# Reshaping a nanobody against an MpsC domain

The surface this nanobody covers is mostly helix, with a few loop residues, and it mixes hydrophobic side chains with charged ones. It belongs to a Bacillales protein, the Na+-translocating membrane potential-generating system MpsC domain-containing protein, and may represent just one of its domains. All structures and outcomes here are computational predictions, presumably sensible estimates but not measured results.

Target: MTRIVHTFNNLVRDVRKKHVGKGPDQITTRFVGSWAVCEMKGNMTSVEKFAIRNDEGKRIVRELRTTFVKEIYKESQIRSEIENVVDAKLITLFCDFDVELDIAVTVYVFDRPLGLDGDT

Starting nanobody: QVQLQESGGGLVQPGGSLRLSCAASGSDFSLLIVGWYRQAPGKQREQVATILGEDVTVYADSVKGRFTISRDNAKNTVYLQMNSLKPEDTAVYYCNALVLLRGLRLQESWGQGTQVTVSS

The two are predicted to dock like this:
């Protein structure tokens, strides 16, 4: 196990804590080729948890959370921080959020293989 | 940074009606999700109603059909119309919101509460 995955997770957690006021309860990252696959649990506020009691609320909360993550990583300072951890340029990211299970997934796509395959 | 101010509470007879208001103030904010909680003496705080988007609403089973939540985005104000009030509706009513602040920050904000008393 390398220290890079712990550094990556701490950065991701700190970014969420800074922008949302709380970070996830649990975070797990796997590196696969040029990708970092990050799973986060325990993200939702109490008002969001109530809002998802109907289907339209689920859709809105999911869209709010996924859009917000993409906007955060448009900041050049935040991009540079995550790029410095893995020594590669961030090309794009994909994200989704399962509001019922309170699980967020972000896949960071970098410009080269990271040489970190199998790290957890 | 965003302040929520409730108003419209008071004393009313069973079967009566009240309209609560939650006015939000501050600089450079957006209300994303706004809800009403209530807390009776010696009881846990419970969520009553939530509004997100323009007209997506969620209600606790105990108030469905009697309470209506709505919003006026031009005034940054959310309303709770309470009809057919019962003694068990007696509580301090709080509004809360998930607020988008300047700098891509989400914050959960709370009002100070307004007393609703339903008594003959």

Numbering runs sequentially along each chain, without an antibody scheme. Each round makes substitutions in the template, the best nanobody so far. Target residues are marked as such; all others are the nanobody's.

## Tyrosine 59 to glutamine

Can glutamine replace Tyr59, a CDR2 residue that only grazes target Phe50 and Arg53? The calculation disfavors it and finds no reliable pose. Such light contact hardly explains the loss, though the ring may support the nanobody's own structure.

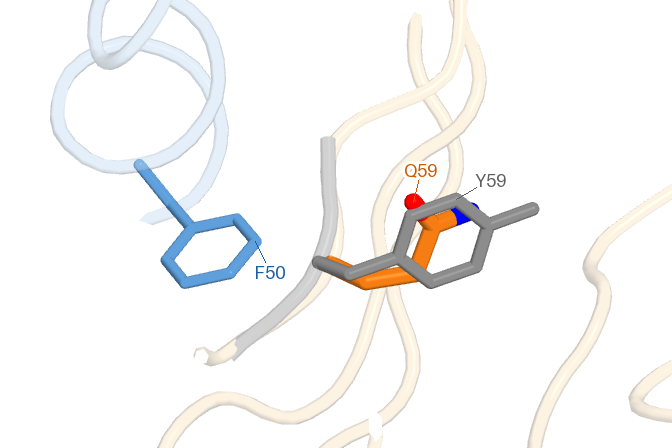
Tyrosine 59 to glutamine beside target Phe50, with old side chains gray, new ones orange and target residues blue. Dashes in these pictures mark polar contacts in a single prediction; the discussion ignores those that don't recur across predictions.

## Leucine 32 to proline, leucine 52 to aspartate, glutamate 54 to aspartate

Leu32 in CDR1 rests on target Leu64, Leu52 in CDR2 meets target Ala51 and Ile60, and Glu54 has no steady partner. What happens when all three change? The set is strongly disfavored, and the pose becomes uncertain. Proline may distort its loop, while aspartate at 52 would put charge against a hydrophobic patch.

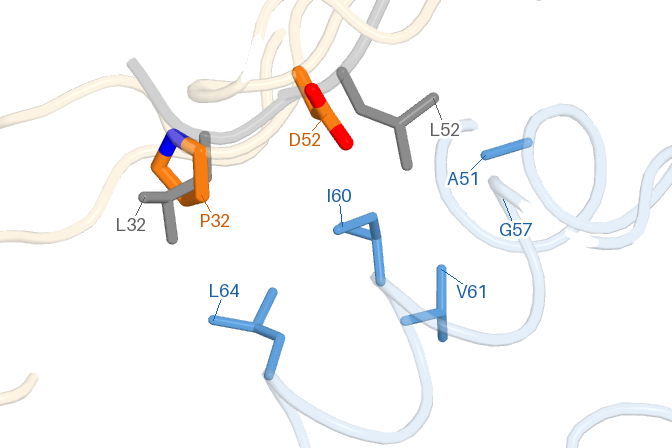
Leucine 52 to aspartate and leucine 32 to proline, near target Ala51, Ile60 and Leu64.

## Glycine 53 to isoleucine, valine 58 to alanine, tyrosine 59 to valine

Can CDR2 redistribute its bulk? Gly53 brushes target Ile60, Val58 lies against target Phe50, Ala51 and Arg53, and Tyr59 makes only glancing contact. The calculation disfavors the combination and cannot place it confidently. Alanine probably gives up useful packing, although losing glycine's flexibility or the tyrosine ring could also matter.

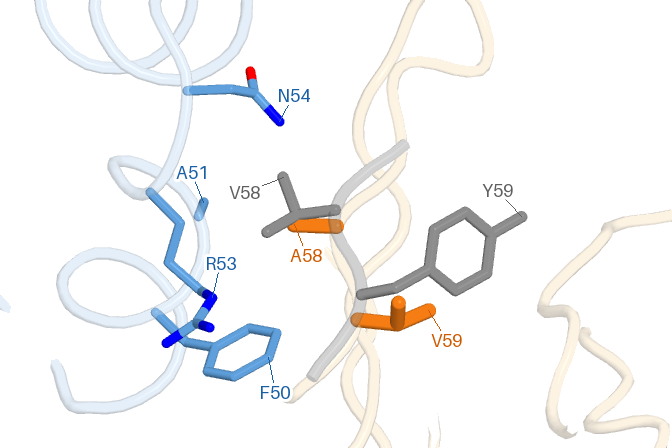
Valine 58 to alanine and tyrosine 59 to valine, near target Phe50, Ala51 and Arg53.

## Leucine 52 to methionine, threonine 57 to tyrosine, arginine 105 to serine

Leu52 touches target Ala51 and Ile60, and Thr57's backbone hydrogen-bonds to target Asn54. In CDR3, Arg105 leans on target Lys18 and bonds to its backbone. How do their replacements fare?

The calculation is essentially indifferent, and the template stays. Met52 meets target Ala51 and Gly57, while Ser105 loses the bond to target Lys18. Tyr57 keeps the link to target Asn54, plausibly because a backbone bond needs no particular side chain.

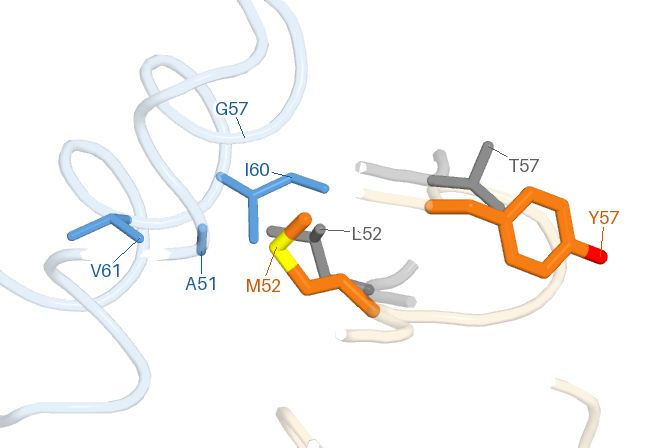
Leucine 52 to methionine and threonine 57 to tyrosine, near target Ala51, Gly57 and Ile60.

## Valine 34 to methionine, leucine 52 to valine, valine 58 to serine

Val34 has no regular target contact, whereas Leu52 and Val58 flank target Ala51. Will smaller residues serve at those flanks? This trio is disfavored, with no dependable pose. Serine's hydroxyl may be a poor partner for target Phe50, but its effect is not isolated.

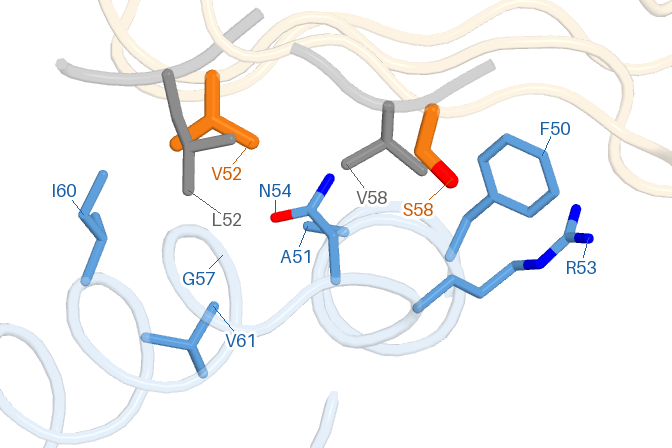
Valine 58 to serine and leucine 52 to valine, near target Phe50, Ala51 and Ile60.

## Leucine 52 to lysine, leucine 98 to glycine, leucine 100 to isoleucine

How replaceable are these leucines? Leu52 contacts target Ala51 and Ile60, Leu98 lies against target Glu48, and Leu100 skims target Phe68. The calculation strongly disfavors the set and settles on no convincing complex. Lysine brings charge to a greasy spot, and glycine removes a side chain and may loosen CDR3.

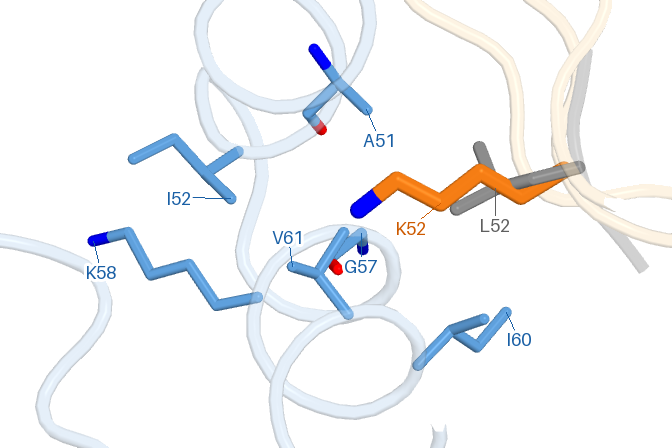
Leucine 52 to lysine, laid onto the earlier pose near target Ala51, Ile60 and Val61.

## Leucine 32 to serine

Does Leu32's packing against target Leu64 matter? The calculation shows no real preference, so leucine stays. Serine scarcely reaches target Leu64, and small shifts elsewhere, including a new backbone bond between Leu106 and target Val20, may compensate.

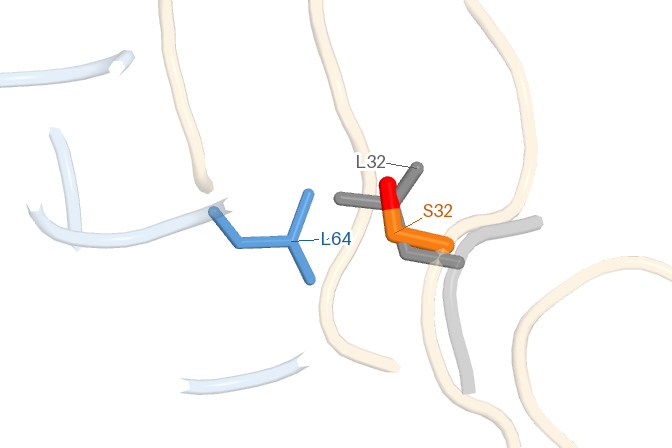
Leucine 32 to serine beside target Leu64.

## Leucine 98 to phenylalanine, leucine 104 to isoleucine, glutamate 108 to serine

Leu98 meets target Glu48, Leu104 meets target Phe68 and Glu71, and Glu108 touches target Thr45 while hydrogen-bonding to target Ser46. How does CDR3 take this reshaping? It is disfavored by the calculation, and the docking is unresolved. A rigid ring at 98 could crowd the interface, though any of the three might contribute.

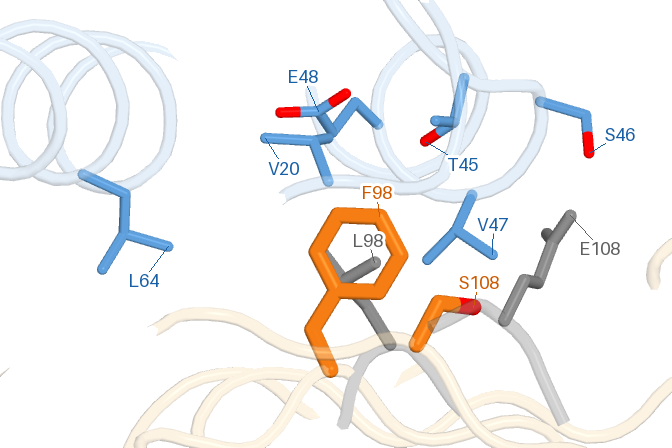
Leucine 98 to phenylalanine and glutamate 108 to serine, near target Thr45, Ser46 and Glu48.

## Asparagine 96 to threonine, leucine 100 to isoleucine, leucine 106 to valine

Asn96 and Leu100 lightly touch target Val47 and Phe68, respectively. Leu106 pairs its backbone with target His19 and nestles against target Val20 and Phe68. Do side chains that branch nearer the backbone fit?

The calculation disfavors them, yielding no trustworthy pose. Valine may be too short to reach the hydrophobic partners of position 106.

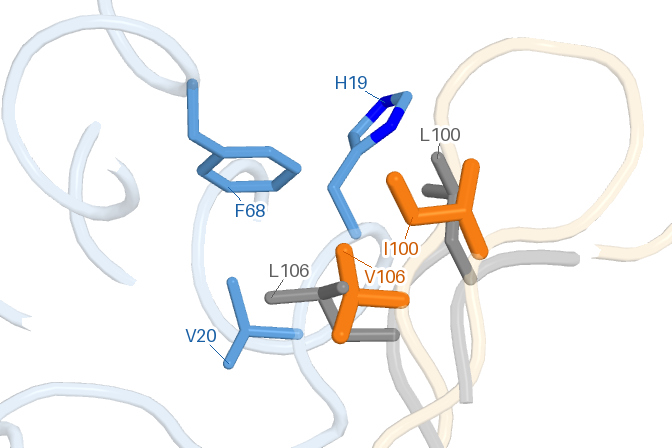
Leucine 106 to valine and leucine 100 to isoleucine, near target His19, Val20 and Phe68.

## Glutamate 108 to threonine

What if Glu108, which touches target Thr45 and bonds to target Ser46, changes alone? Threonine is favored by the calculation and enters the template. It merely brushes target Thr45, so contacts do not explain the gain. Removing a negative charge in the neighborhood of target Glu48 is one possible reason.

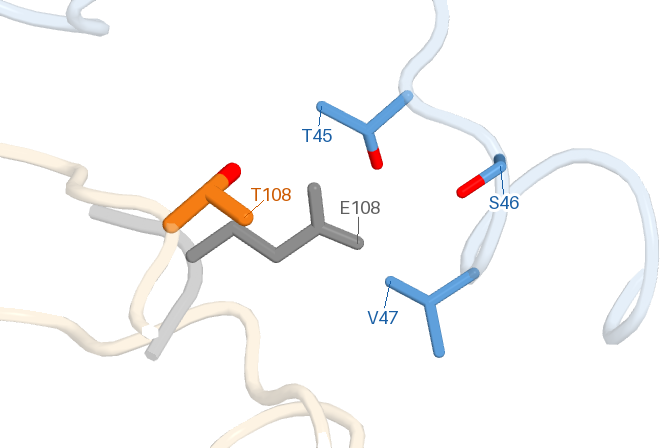
Glutamate 108 to threonine beside target Thr45, Ser46 and Val47.

## Leucine 32 to phenylalanine

Is there room for a ring where Leu32 meets target Leu64? The calculation strongly disfavors it here, and the pose is no longer secure. Phenylalanine may be hard to accommodate among this template's other side chains.

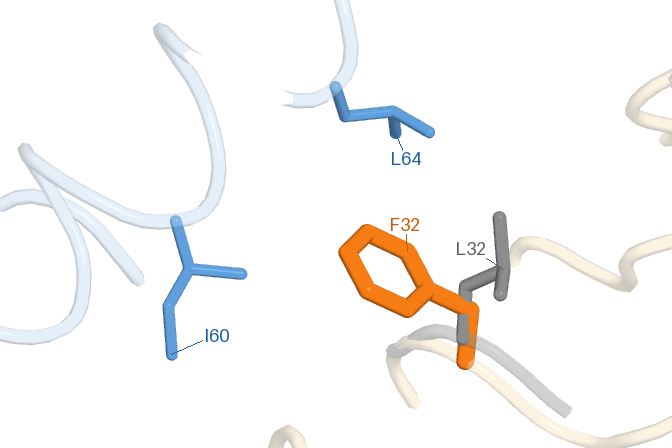
Leucine 32 to phenylalanine near target Ile60 and Leu64.

## Threonine 50 to isoleucine, valine 56 to leucine, tyrosine 59 to valine

Thr50 sits against target Phe50 and Ala51, Val56 against target Glu56 and Ile60, and Tyr59 at the fringe. What do these aliphatic replacements do? Together they are heavily disfavored, leaving no clear pose. Extra bulk at 50 and 56 may push CDR2 off a close fit.

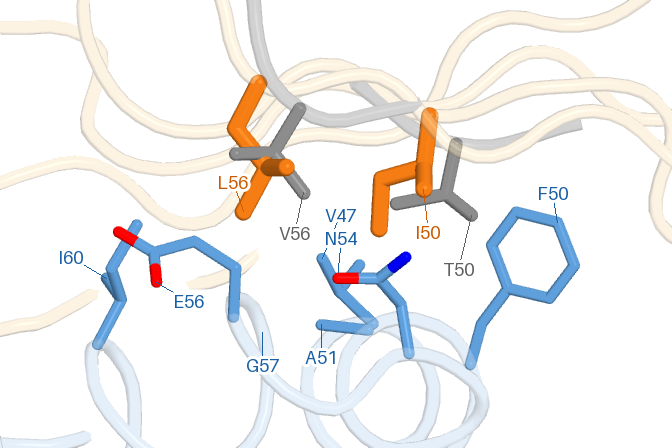
Valine 56 to leucine and threonine 50 to isoleucine, near target Phe50, Ala51, Glu56 and Ile60.

## Leucine 32 to isoleucine, threonine 50 to aspartate, leucine 98 to phenylalanine

Can contacts on all three loops change at once? Leu32 touches target Leu64, Thr50 touches target Phe50 and Ala51, and Leu98 touches target Glu48. The calculation comes down strongly against this, without a credible pose. Burying aspartate against nonpolar groups is a likely cost, perhaps compounded by the ring at 98.

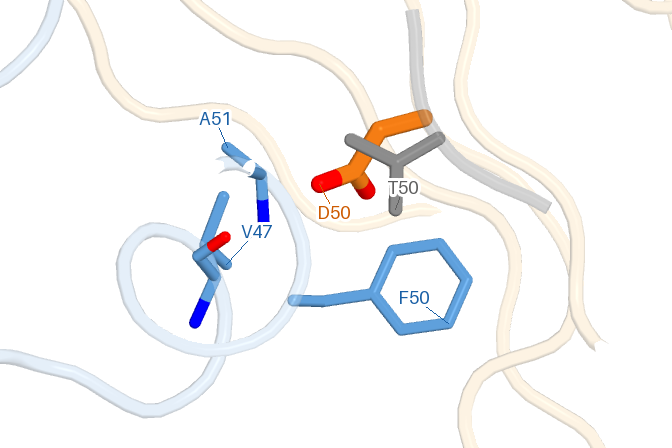
Threonine 50 to aspartate near target Val47, Phe50 and Ala51.

## Leucine 52 to alanine, leucine 106 to methionine, glutamine 107 to arginine

Leu52 contacts target Ala51 and Ile60, Leu106 contacts target His19, Val20 and Phe68, and Gln107 has no steady partner. What comes of shortening the first and lengthening the others?

The calculation strongly favors the combination, and all three join the template. Ala52 still touches target Ile60. Met106 keeps the earlier contacts and reaches target Leu64, while Arg107 bonds to the backbone of target Lys18 and lies against target Gly21. Flexible methionine probably fills the hydrophobic patch better as arginine secures its edge, though the credit is shared.

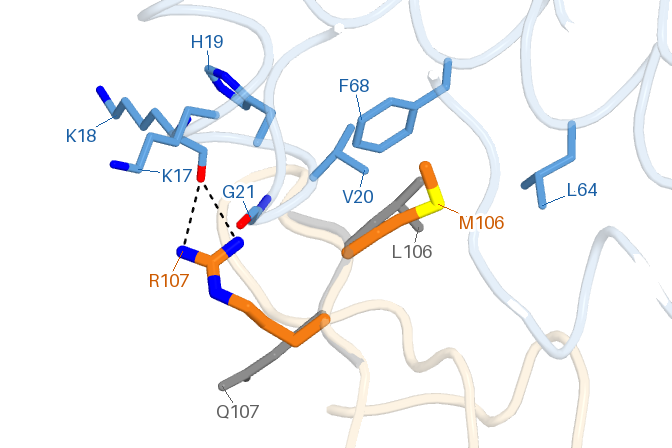
Leucine 106 to methionine and glutamine 107 to arginine, near target Lys18, Val20, Gly21, Leu64 and Phe68.

## Threonine 50 to histidine, tyrosine 59 to histidine, arginine 107 to tyrosine

Thr50 packs against target Phe50 and Ala51, Tyr59 grazes target Phe50, and Arg107 holds the backbone of target Lys18. Would these rings suit them? The set is strongly disfavored, and its placement is uncertain. Histidine may overfill position 50, and tyrosine is unlikely to reproduce arginine's bond.

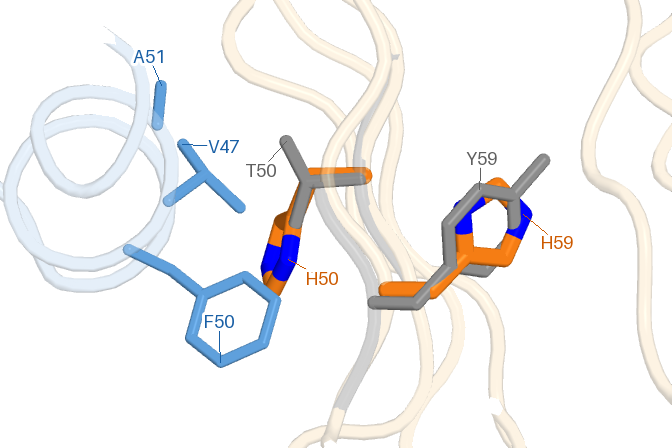
Threonine 50 to histidine and tyrosine 59 to histidine, laid onto the earlier pose near target Phe50 and Ala51.

## Serine 30 to isoleucine, leucine 32 to phenylalanine, leucine 104 to asparagine

Ser30 has no steady contact, Leu32 rests on target Leu64, and Leu104 on target Phe68 and Glu71. How does a greasier CDR1 combine with a more polar CDR3?

The calculation favors it, making this the new template. Ile30 stays clear of the target, Phe32 spans target Ile60 and Leu64, and Asn104 keeps target Glu71 while bonding to target Glu75. An amide plausibly suits that acidic rim. Phe32 was strongly disfavored alone in an earlier template, so context appears to matter; the smaller Ala52 may leave it room.

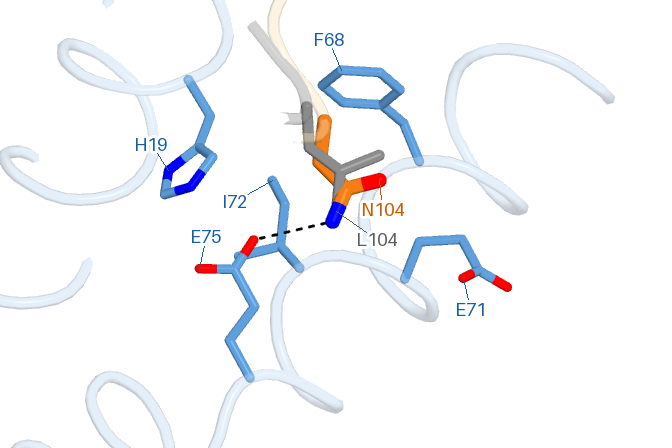
Leucine 104 to asparagine near target Phe68, Glu71 and Glu75.

## Alanine 52 to valine, asparagine 104 to alanine, arginine 105 to isoleucine

Ala52 now only skims target Ala51 and Ile60, Asn104 engages target Glu71 and Glu75, and Arg105 rests on target His19. What does a more hydrophobic trio do?

It is strongly disfavored by the calculation. Val52 packs against target Ala51 and Ile60, and Ile105 against target Leu64 and Phe68, but Ala104 loses its partners. Ile33, Tyr37 and Val56 also shed contacts, suggesting that the new packing shifts the wider fit.

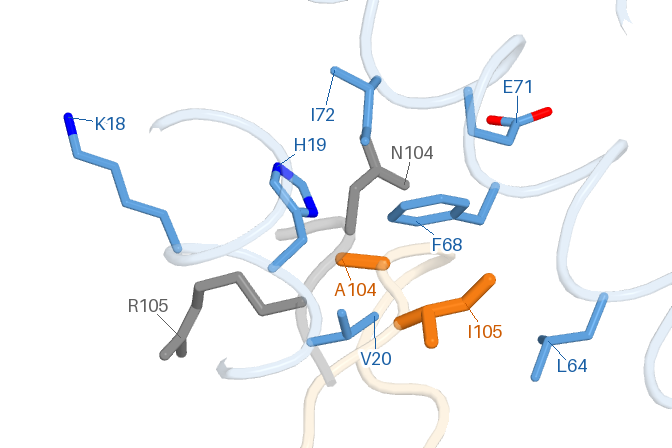
Arginine 105 to isoleucine and asparagine 104 to alanine, near target His19, Leu64, Phe68 and Glu71.

## Arginine 107 to glutamine

Arg107 bonds to the backbone of target Lys18 and touches target Gly21. Would the original glutamine do as well? The calculation disfavors the reversal. Gln107 only brushes target Val20, and Val58 loses touch with target Asn54. This lone substitution supports a contribution from arginine itself, probably through its reach.

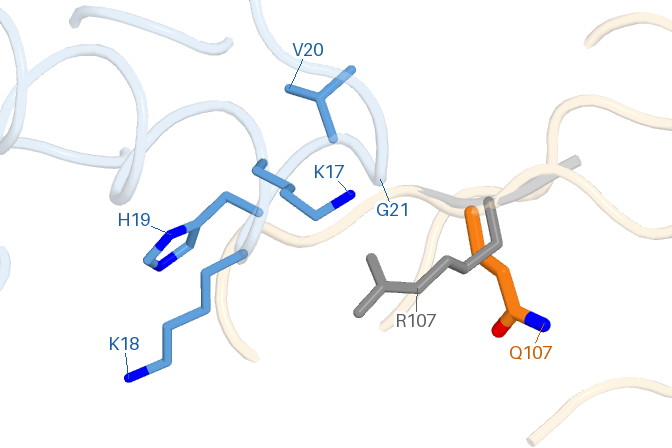
Arginine 107 to glutamine near target Lys18, Val20 and Gly21.

## The resulting nanobody

The best design carries Ile30, Phe32, Ala52, Asn104, Met106, Arg107 and Thr108. The calculation strongly favors it over the start and predicts its interface confidently.

Final nanobody: QVQLQESGGGLVQPGGSLRLSCAASGSDFILFIVGWYRQAPGKQREQVATIAGEDVTVYADSVKGRFTISRDNAKNTVYLQMNSLKPEDTAVYYCNALVLLRGNRMRTSWGQGTQVTVSS

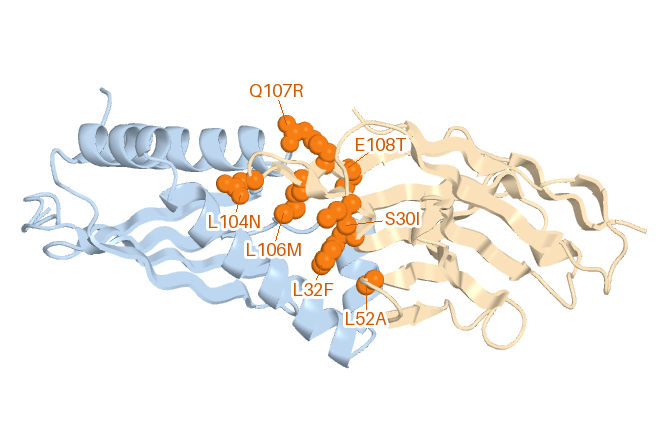
The final complex, with the target pale blue, the nanobody pale orange and substituted side chains as orange spheres.

## What this target wants

The predictions favor hydrophobic cover for target Val20, Ile60, Leu64 and Phe68, supplied by flexible Met106 and, in the right surroundings, Phe32. Compact Thr50, Val56 and Val58 fit the stretch from target Phe50 to Ile60, with small Ala52 alongside. Ile33 and Leu98 cover target Val47 and Glu48.

Polar contacts frame this packing. Framework Tyr37 bonds to target Ser46, the backbone at 106 pairs with target His19, Arg107 reaches the backbone of target Lys18, and Asn104 meets target Glu75. At 108, threonine is preferred to glutamate.

The predictions argue against glutamine at 59 or 107. Less certainly, because these came in combinations, they discourage charge at 50 or 52, extra bulk at 50, 56 or 98, and shorter side chains at 58 or 106.